The target is a DUF5133 domain-containing protein: MLMPDPGFVRSLLSRYAELQMRCSERPDLKLRWQLDDVTYTLCVATGTRDIREALAVADRVLERSAQGTAAGDRSGGPAADAATP

The starting binder is a nanobody, numbered sequentially along its chain: EVQLVESGGGLVKPGGSLRLSCAASGFTVSGYTAAWFRQAPGKEREFVSAIMGFSITVYARSVKGRFTISRDNAKNSLYLQMNSLRAEDTAVYYCAAILGYYNISSKDSYDYWGQGTLVTVSS

Structure prediction before any mutation:
Amino acid sequence: MLMPDPGFVRSLLSRYAELQMRCSERPDLKLRWQLDDVTYTLCVATGTRDIREALAVADRVLERSAQGTAAGDRSGGPAADAATP
Amino acid sequence: EVQLVESGGGLVKPGGSLRLSCAASGFTVSGYTAAWFRQAPGKEREFVSAIMGFSITVYARSVKGRFTISRDNAKNSLYLQMNSLRAEDTAVYYCAAILGYYNISSKDSYDYWGQGTLVTVSS
């Protein structure tokens, strides 16, 4: 069984988190459909049956990738040049 | 013992900026989802922003574009840069942490909380 690509998993988690937030702010059927779609994709990509399992697998995929790579990710957001103590 | 301690709150005029800090001890913040919540007088505590592993960030719609969350792993600290502040941003701001990504916008999911720091935006 192929392991999911960490970059793909990262993009799915980012989209899931954003959609989850937007849905929690107000009811919206279009946003709910999009959340359901990304939830399904996460489950398929991680070989799991529900979102809680999918998120746990996704976290381990990203953790393993980070341990094998000393990736120098920039801290959050496009305003990184204005950030940081 | 696990502690989260917020600082940097204060009084600021509309349109101004503040930077909040949250120092973590007793655990490594980089292994957690770290978040800011806020509670205005008479209102329920609401989600502001979170940062997850690998620089994945999420913002409440009301603050997106104005607030920037960041994390400094060497200092085991979380930050919230707040720009273009408005009166409705007045609240006690809380730092919180949870292991994992499930329900990151729900206050009931978070295991660890700070005591809060007050931000007042007033003329």

Every structure and every effect described here is a computed prediction rather than a measurement.

## Trial 1: Met52→Leu

Met52→Leu puts a branched hydrophobic side chain in place of a flexible one in the binder's CDR2 loop. The starting design cannot be placed reliably on the target, so the partners of Met52 are unknown. Carrying this edit, the binder is predicted to attach about as firmly as before. Its placement stays uncertain, and the starting design remains the parent sequence, the best so far on which each trial builds.

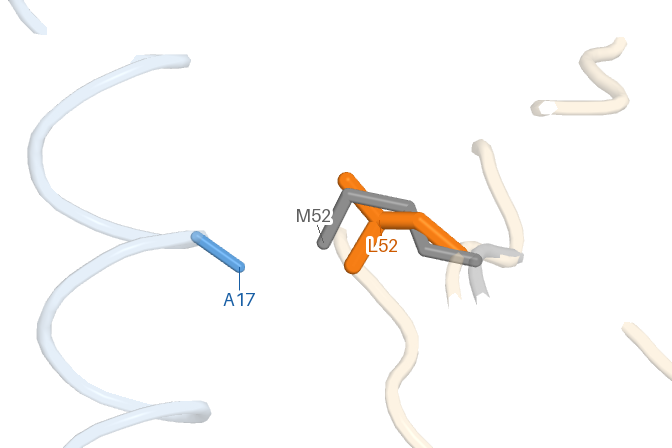
Met52→Leu near target Ala17, with the old binder laid onto the new pose, the old side chain gray, the new one orange and the target residue blue. Dashes in these pictures mark polar contacts in a single prediction; the text counts only contacts that most of the models share.

## Trial 2: Tyr102→Gly

Tyr102→Gly removes an aromatic side chain of unknown contacts from the binder's CDR3. My prediction is that the edit leaves binding about unchanged. Neither version docks convincingly, so this says little about what the ring could do in a settled interface. The parent sequence stays.

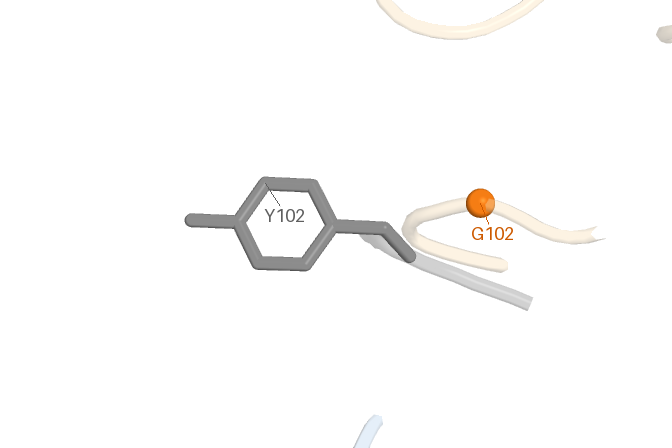
Tyr102→Gly, with the old binder laid onto the new pose and no target residue close enough to draw.

## Trial 3: Phe54→Tyr and Asn103→Pro

Phe54→Tyr adds a hydroxyl in CDR2, while Asn103→Pro constrains the backbone of CDR3. Neither old residue has dependable contacts. For binding to the target, the pair is computed to be unfavorable. The variant has no trustworthy pose to explain why, and both edits are dropped.

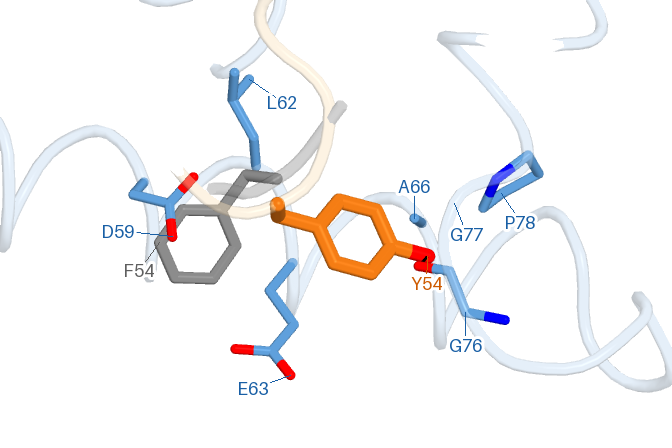
Phe54→Tyr near target Asp59, Leu62, Glu63 and Ala66, with the old binder laid onto the new pose.

## Trial 4: Ser55→Tyr and Tyr102→Asp

Ser55→Tyr enlarges a CDR2 residue and Tyr102→Asp puts a short acid in CDR3, both at positions with unresolved partners. With these edits, the binder is expected to hold the target with about equal firmness.

Tyr55 makes a backbone hydrogen bond to target Asp59 and rests against target Leu62 and Glu63, while Asp102 only grazes target Gln20 and Arg52. These contacts bring no clear advantage, and the parent sequence stands.

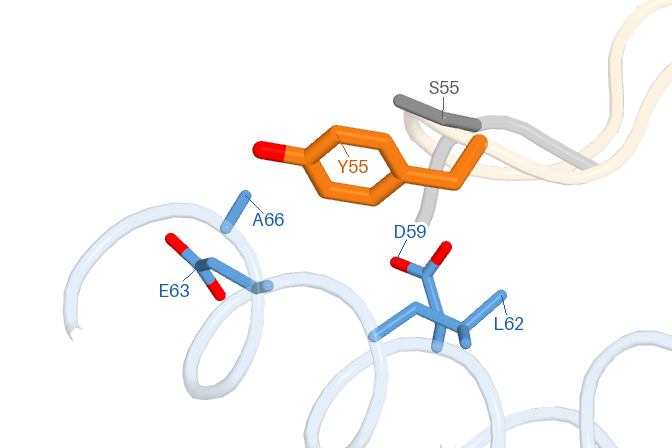
Ser55→Tyr near target Asp59, Leu62, Glu63 and Ala66, with the old binder laid onto the new pose.

## Trial 5: Asn103→Pro

Asn103→Pro now comes alone, with the asparagine's contacts still undefined. I expect this edit to weaken binding. There is no reliable pose to interpret, though proline removes both a polar side chain and a backbone NH, and may restrict CDR3 unhelpfully. The edit is discarded, and it could account for the loss in trial 3.

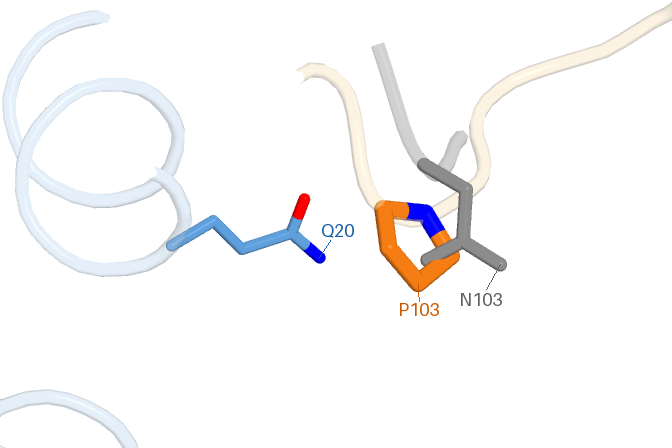
Asn103→Pro beside target Gln20.

## Trial 6: Val58→Ser and Tyr101→Leu

Val58→Ser makes a CDR2 position polar, and Tyr101→Leu removes a ring and hydroxyl from CDR3. What the old residues touch is uncertain. The modelled effect on binding is unfavorable. Lost hydrophobic surface may matter, but the variant's placement is too doubtful to tell, and neither edit is kept.

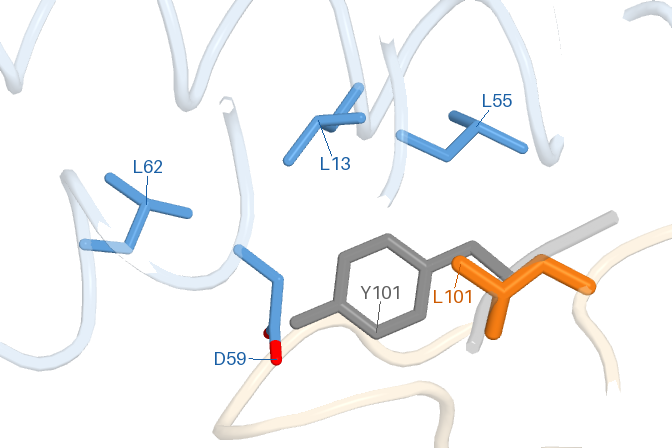
Tyr101→Leu among target Leu13, Leu55, Asp59 and Leu62.

## Trial 7: Ser55→Asp and Tyr102→Glu

Ser55→Asp and Tyr102→Glu add negative charge to CDR2 and CDR3, replacing residues without established contacts. Carrying both, the binder is predicted to attach more firmly.

The pose is now interpretable. Glu102 lies against target Arg52 and forms a salt bridge with it, while Asp55 brushes target Arg10. Placing each acid near an arginine plausibly helps orient the binder, although this trial cannot divide the credit. The variant becomes the parent sequence.

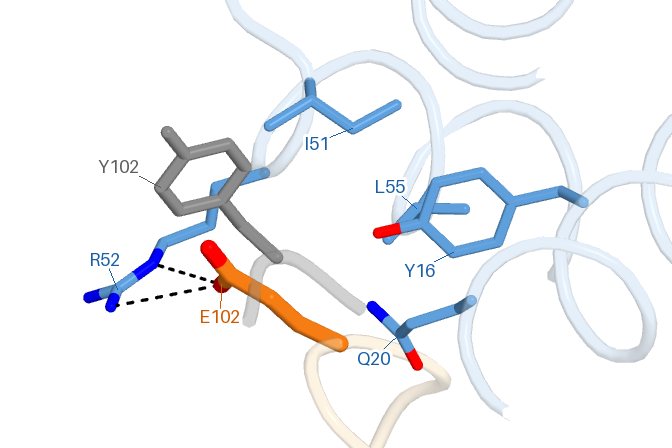
Tyr102→Glu with target Tyr16, Gln20, Ile51, Arg52 and Leu55.

## Trial 8: Tyr101→Asp and Glu102→Asp

Tyr101→Asp replaces a ring that sits against target Leu13, Leu55 and Asp59 and hydrogen-bonds to that aspartate. Glu102→Asp shortens the acid paired with target Arg52. My prediction is that these edits weaken binding.

The binder no longer finds a dependable pose. An acid at position 101 would probably suit neither the target's leucines nor its Asp59, and the shorter neighbor may reach the arginine less easily. The parent sequence is retained.

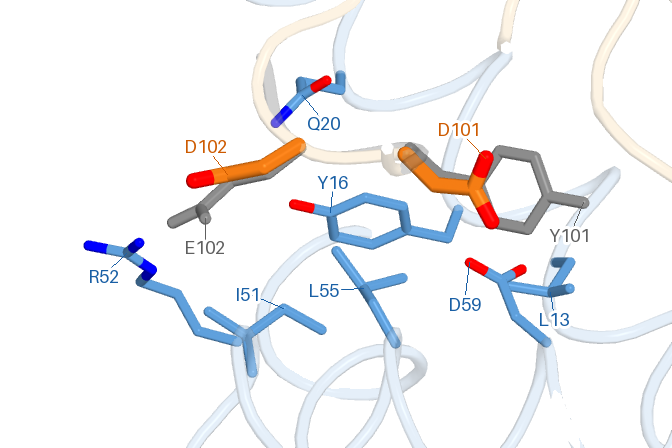
Tyr101→Asp and Glu102→Asp with target residues including Leu13, Arg52, Leu55 and Asp59.

## Trial 9: Met52→Leu and Glu102→Tyr

Met52→Leu changes a residue that now touches target Ala17, and Glu102→Tyr trades the salt bridge with target Arg52 for the original ring. For binding to the target, the combination is predicted to be highly favorable.

Leu52 meets target Leu13, Tyr102 spreads across target Ile51, Arg52 and Leu55, and binder Asp55 gains a backbone hydrogen bond to target Arg10. Better hydrophobic fit is a likely reason, though the two edits are not separated. Both enter the parent sequence. It now differs from the trial 1 variant only by Asp55, which suggests that this aspartate matters too.

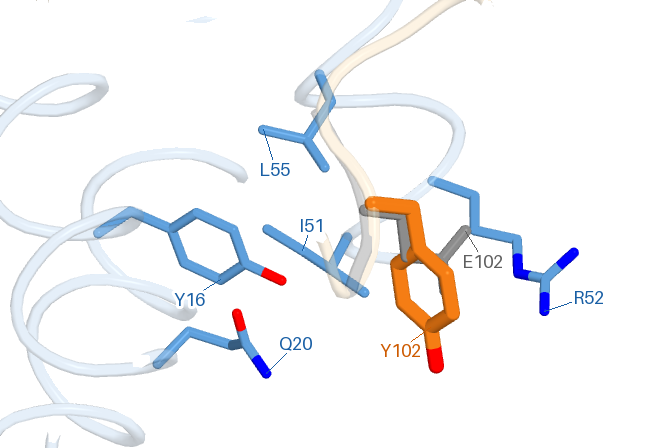
Glu102→Tyr with target Tyr16, Gln20, Ile51, Arg52 and Leu55.

## Trial 10: Phe54→Thr

Phe54→Thr shrinks a CDR2 residue that leans on target Leu62 and Glu63 and makes a backbone hydrogen bond to target Arg10. With threonine here, the binder is expected to attach far less firmly.

Thr54 keeps that bond and the leucine contact but no longer reaches target Glu63, and binder Asp55 loses its backbone bond to target Arg10. The ring probably both covers the target helix and steadies its own loop. Phe54 stays.

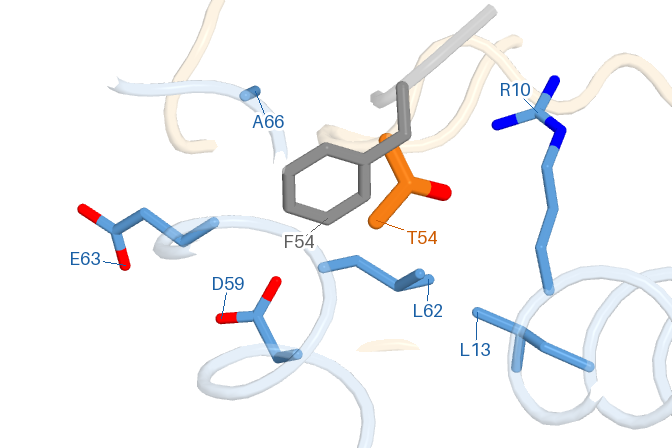
Phe54→Thr with target Arg10, Leu13, Asp59, Leu62, Glu63 and Ala66.

## Trial 11: Ile104→Leu and Ser105→Gly

Ile104→Leu and Ser105→Gly alter CDR3 neighbors that each make a backbone hydrogen bond to target Gln20. The serine also bonds through its side chain to target Gln20 and Ser24 and touches target Met21. I expect the pair to weaken binding greatly.

Leu104 keeps its bond and adds contact with target Ala17, but Gly105 has only a backbone bond to target Ser24. Binder Asn103 also loses its hydrogen bond to target Gln20. The polar network around that glutamine seems to unravel, and neither edit is carried forward.

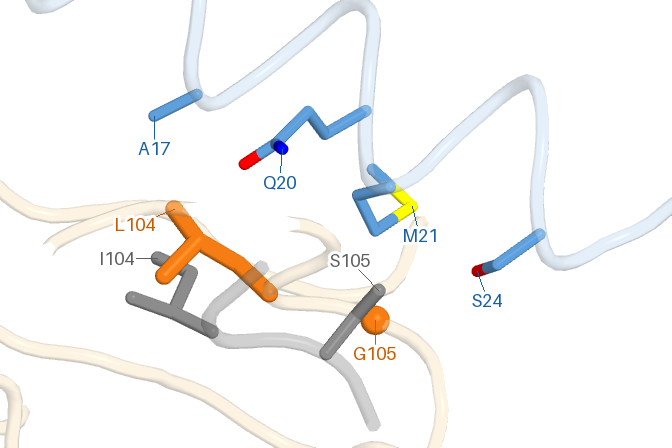
Ile104→Leu and Ser105→Gly with target Ala17, Gln20, Met21 and Ser24.

## Trial 12: Asp55→Glu and Tyr59→Met

In CDR2, Asp55→Glu lengthens the acid that has a backbone bond to target Arg10, and Tyr59→Met replaces a ring that only skims target Met21. The computed effect on binding is strongly unfavorable.

The variant cannot be placed with confidence, so contacts do not explain the loss. The loop may depend on aspartate's shape as well as its charge, but the methionine could equally be responsible. The parent sequence is unchanged.

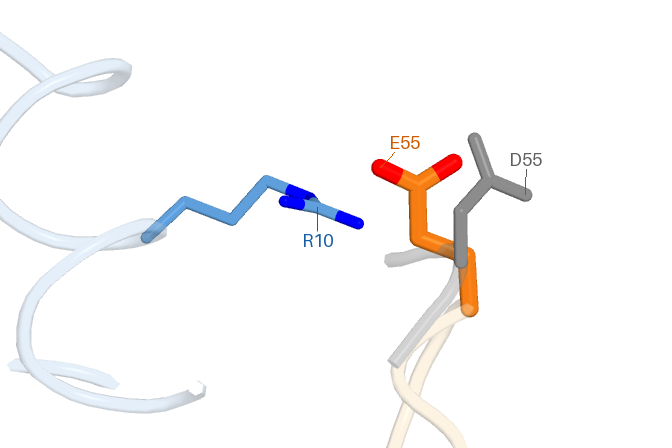
Asp55→Glu beside target Arg10, with the variant laid onto the earlier design's pose.

## Trial 13: Tyr102→Glu and Ser105→Thr

Tyr102→Glu removes the ring lying over target Ile51, Arg52 and Leu55. Ser105→Thr adds a methyl group to the residue engaging target Gln20, Met21 and Ser24. Carrying both, the binder is predicted to attach about as firmly as the parent sequence.

Glu102 gives up target Ile51 but keeps the other contacts and forms a salt bridge with the arginine. Thr105 retains target Met21 and Ser24. Binder residues 103 and 105 lose their bonds to target Gln20, while binder Tyr101 gains a backbone bond to it and Ile104 reaches target Ala17. Gains and losses appear to cancel, and the edits are not adopted.

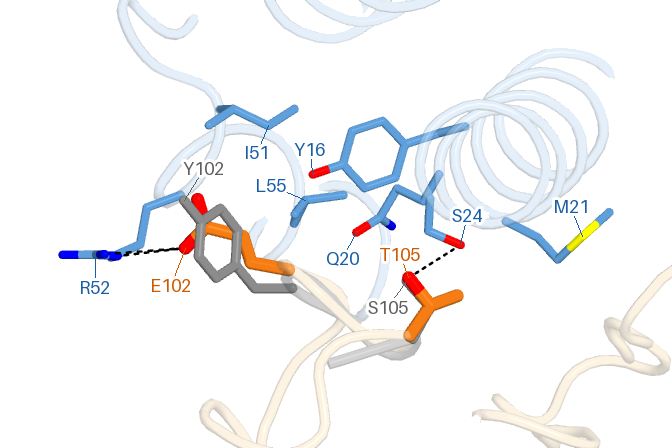
Tyr102→Glu and Ser105→Thr with target residues including Gln20, Met21, Ser24, Arg52 and Leu55.

## Trial 14: Tyr102→Arg

Tyr102→Arg places a positive charge where the binder's ring meets target Ile51, Arg52 and Leu55. My prediction is that it weakens binding severely.

Arg102 abandons that patch and makes only glancing contact with target Gln20. Repulsion from target Arg52 is a likely cause, consistent with neutral tyrosine and acidic glutamate both being accommodated here. Tyr102 is kept.

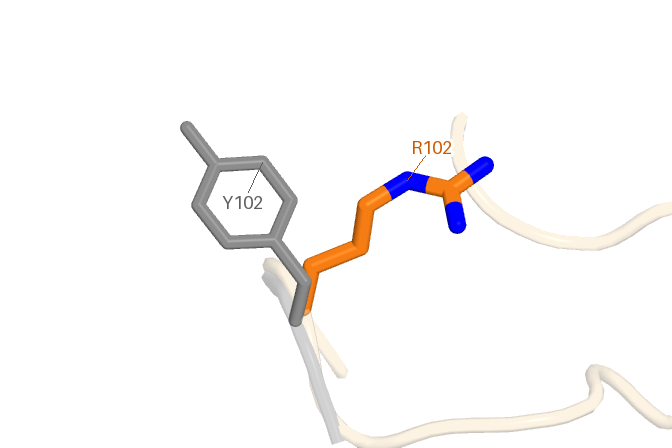
Tyr102→Arg, with the old binder laid onto the new pose and no target residue near enough to draw.

## Trial 15: Gly53→Arg

Gly53→Arg adds a long, positive side chain at a CDR2 position that has no consistent contact with the target. For binding, the edit is predicted to be favorable.

Arg53 forms salt bridges with target Asp59 and Glu63, which lie about a turn apart on one face of a helix. The gain probably comes from reaching these acids from a previously unused position. Arg53 joins the parent sequence.

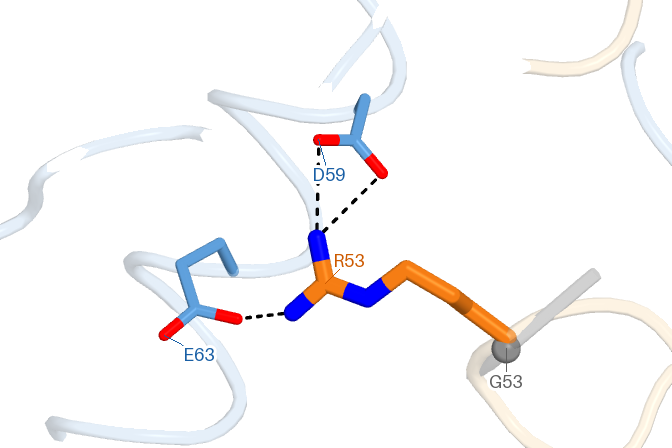
Gly53→Arg with target Asp59 and Glu63.

## Trial 16: Leu99→Tyr and Tyr101→Trp

Leu99→Tyr enlarges a CDR3 residue touching Ala82 in a target loop. Tyr101→Trp enlarges the ring that sits against target Leu13, Leu55 and Asp59. With both edits, the binder is expected to hold less firmly.

Tyr99 finds no lasting partner. Trp101 keeps the leucine contacts and the hydrogen bond to target Asp59 but no longer rests against that residue. Binder Phe54 takes up that contact, and binder Asn103 gains a backbone bond to target Gln20, apparently without making up the loss. Either larger ring may fit poorly, and both are dropped.

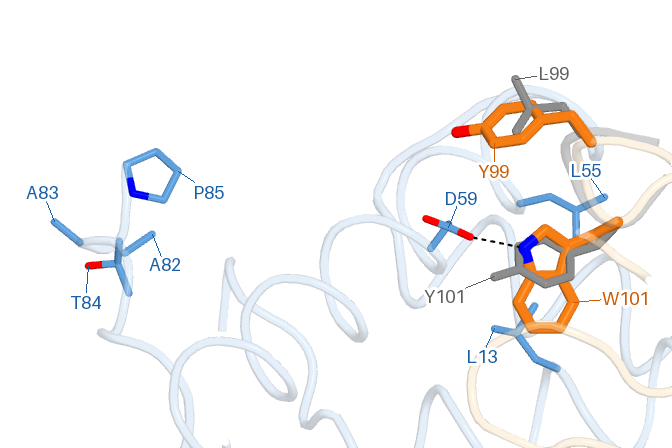
Leu99→Tyr and Tyr101→Trp with target residues including Leu13, Leu55, Asp59 and Ala82.

## Trial 17: Phe54→Arg and Tyr110→Phe

Phe54→Arg replaces the ring on target Leu62 and Glu63, and Tyr110→Phe removes a hydroxyl from a CDR3 residue with no regular target partner. I expect these edits to weaken binding greatly.

Arg54 keeps the old contacts and adds a salt bridge to target Asp59, while Phe110 grazes target Met21. However, the pose shifts. Binder Arg53 loses its bridge to target Glu63, Val58 leaves target Met21, and Arg61 loses its backbone bond to target Glu25, although other backbone bonds form. The adjacent arginines may compete for the same acidic patch, but the edits are not tested separately. The parent sequence stands.

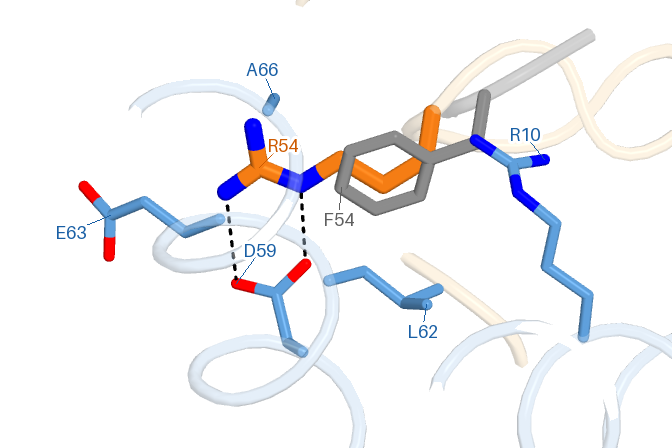
Phe54→Arg with target Arg10, Asp59, Leu62, Glu63 and Ala66.

## Trial 18: Ile56→Leu and Tyr101→Trp

Ile56→Leu moves the branch point of a CDR2 side chain nestled against target Arg10, Leu13 and Ser14. Tyr101→Trp again changes the ring on target Leu13, Leu55 and Asp59. The modelled effect on binding is strongly unfavorable.

Leu56 keeps the same partners, and Trp101 again hydrogen-bonds to target Asp59 without lying against it. Such small differences do not explain so large a loss. Tryptophan is suspect because it also appears in trial 16, but it is never tried alone. Neither edit is kept.

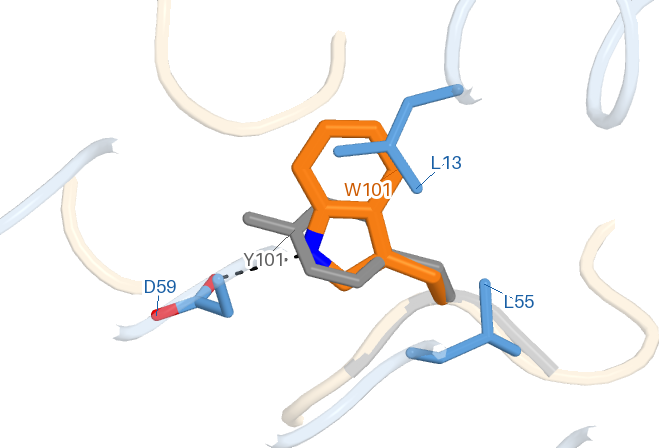
Tyr101→Trp with target Leu13, Leu55 and Asp59.

## Trial 19: Phe54→Tyr

Phe54→Tyr, this time alone, adds a hydroxyl to the ring covering target Leu62 and Glu63. Carrying it, the binder is predicted to attach less firmly.

Tyr54 preserves the old contacts and even adds a hydrogen bond to the backbone of target Glu63, so the contacts do not account for the result. Stripping water from the hydroxyl may cost more than the bond returns. Phe54 remains.

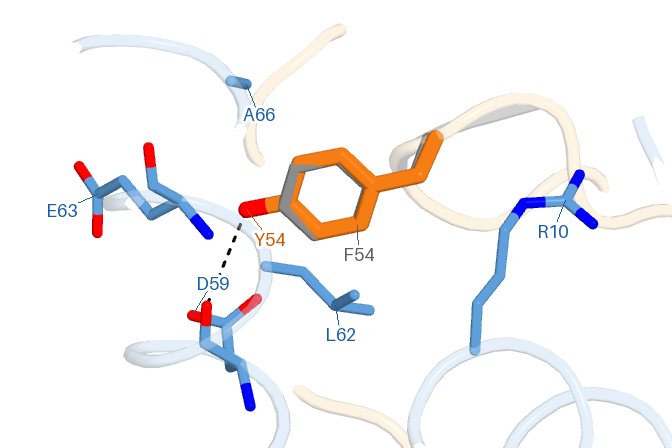
Phe54→Tyr with target Arg10, Asp59, Leu62, Glu63 and Ala66.

## What the predictions favor

The best design overall comes from trial 15: EVQLVESGGGLVKPGGSLRLSCAASGFTVSGYTAAWFRQAPGKEREFVSAILRFDITVYARSVKGRFTISRDNAKNSLYLQMNSLRAEDTAVYYCAAILGYYNISSKDSYDYWGQGTLVTVSS

It carries Met52→Leu, Gly53→Arg and Ser55→Asp, has a confidently modelled interface, and is predicted to bind far better than the start.

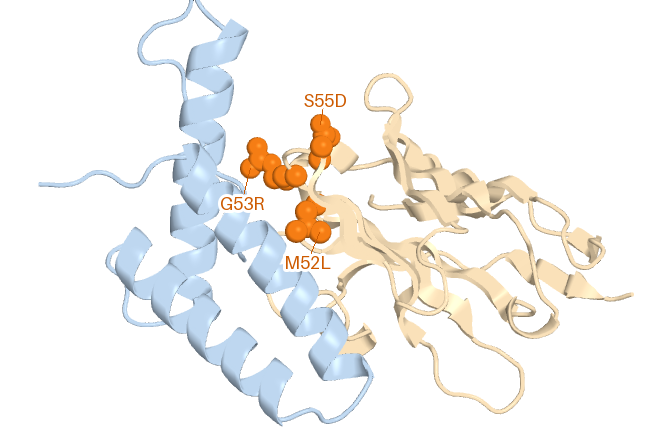
The whole final complex, with the target pale blue, the binder pale orange and the side chains that differ from the start as orange spheres.

In the binder's CDR2, the predictions favor arginine at 53 to pair with target Asp59 and Glu63, and phenylalanine at 54 to cover target Leu62 and Glu63. They also favor aspartate at 55, near target Arg10. Aliphatic residues at 52, 56 and 58 face the target helix running from Arg10 to Met21, with framework Phe47 and Arg61 adding contacts to target Met21 and Glu25.

In CDR3, they favor tyrosine at 101, which combines contact with target Leu13 and Leu55 with a hydrogen bond to target Asp59. Position 102 suits tyrosine against target Ile51, Arg52 and Leu55, though glutamate does about as well when paired with Thr105. Binder residues 103 to 105 supply hydrogen bonds around target Gln20 and Ser24, with a small hydroxyl side chain preferred at 105.

The predictions argue against threonine or tyrosine at binder position 54, arginine at 102 and proline at 103. On the weaker evidence of paired edits, they also discourage replacing Tyr101 or introducing Arg54, Glu55, Leu56 or Gly105. Overall, they favor complementary charge added where it leaves the existing packing and hydrogen bonds intact.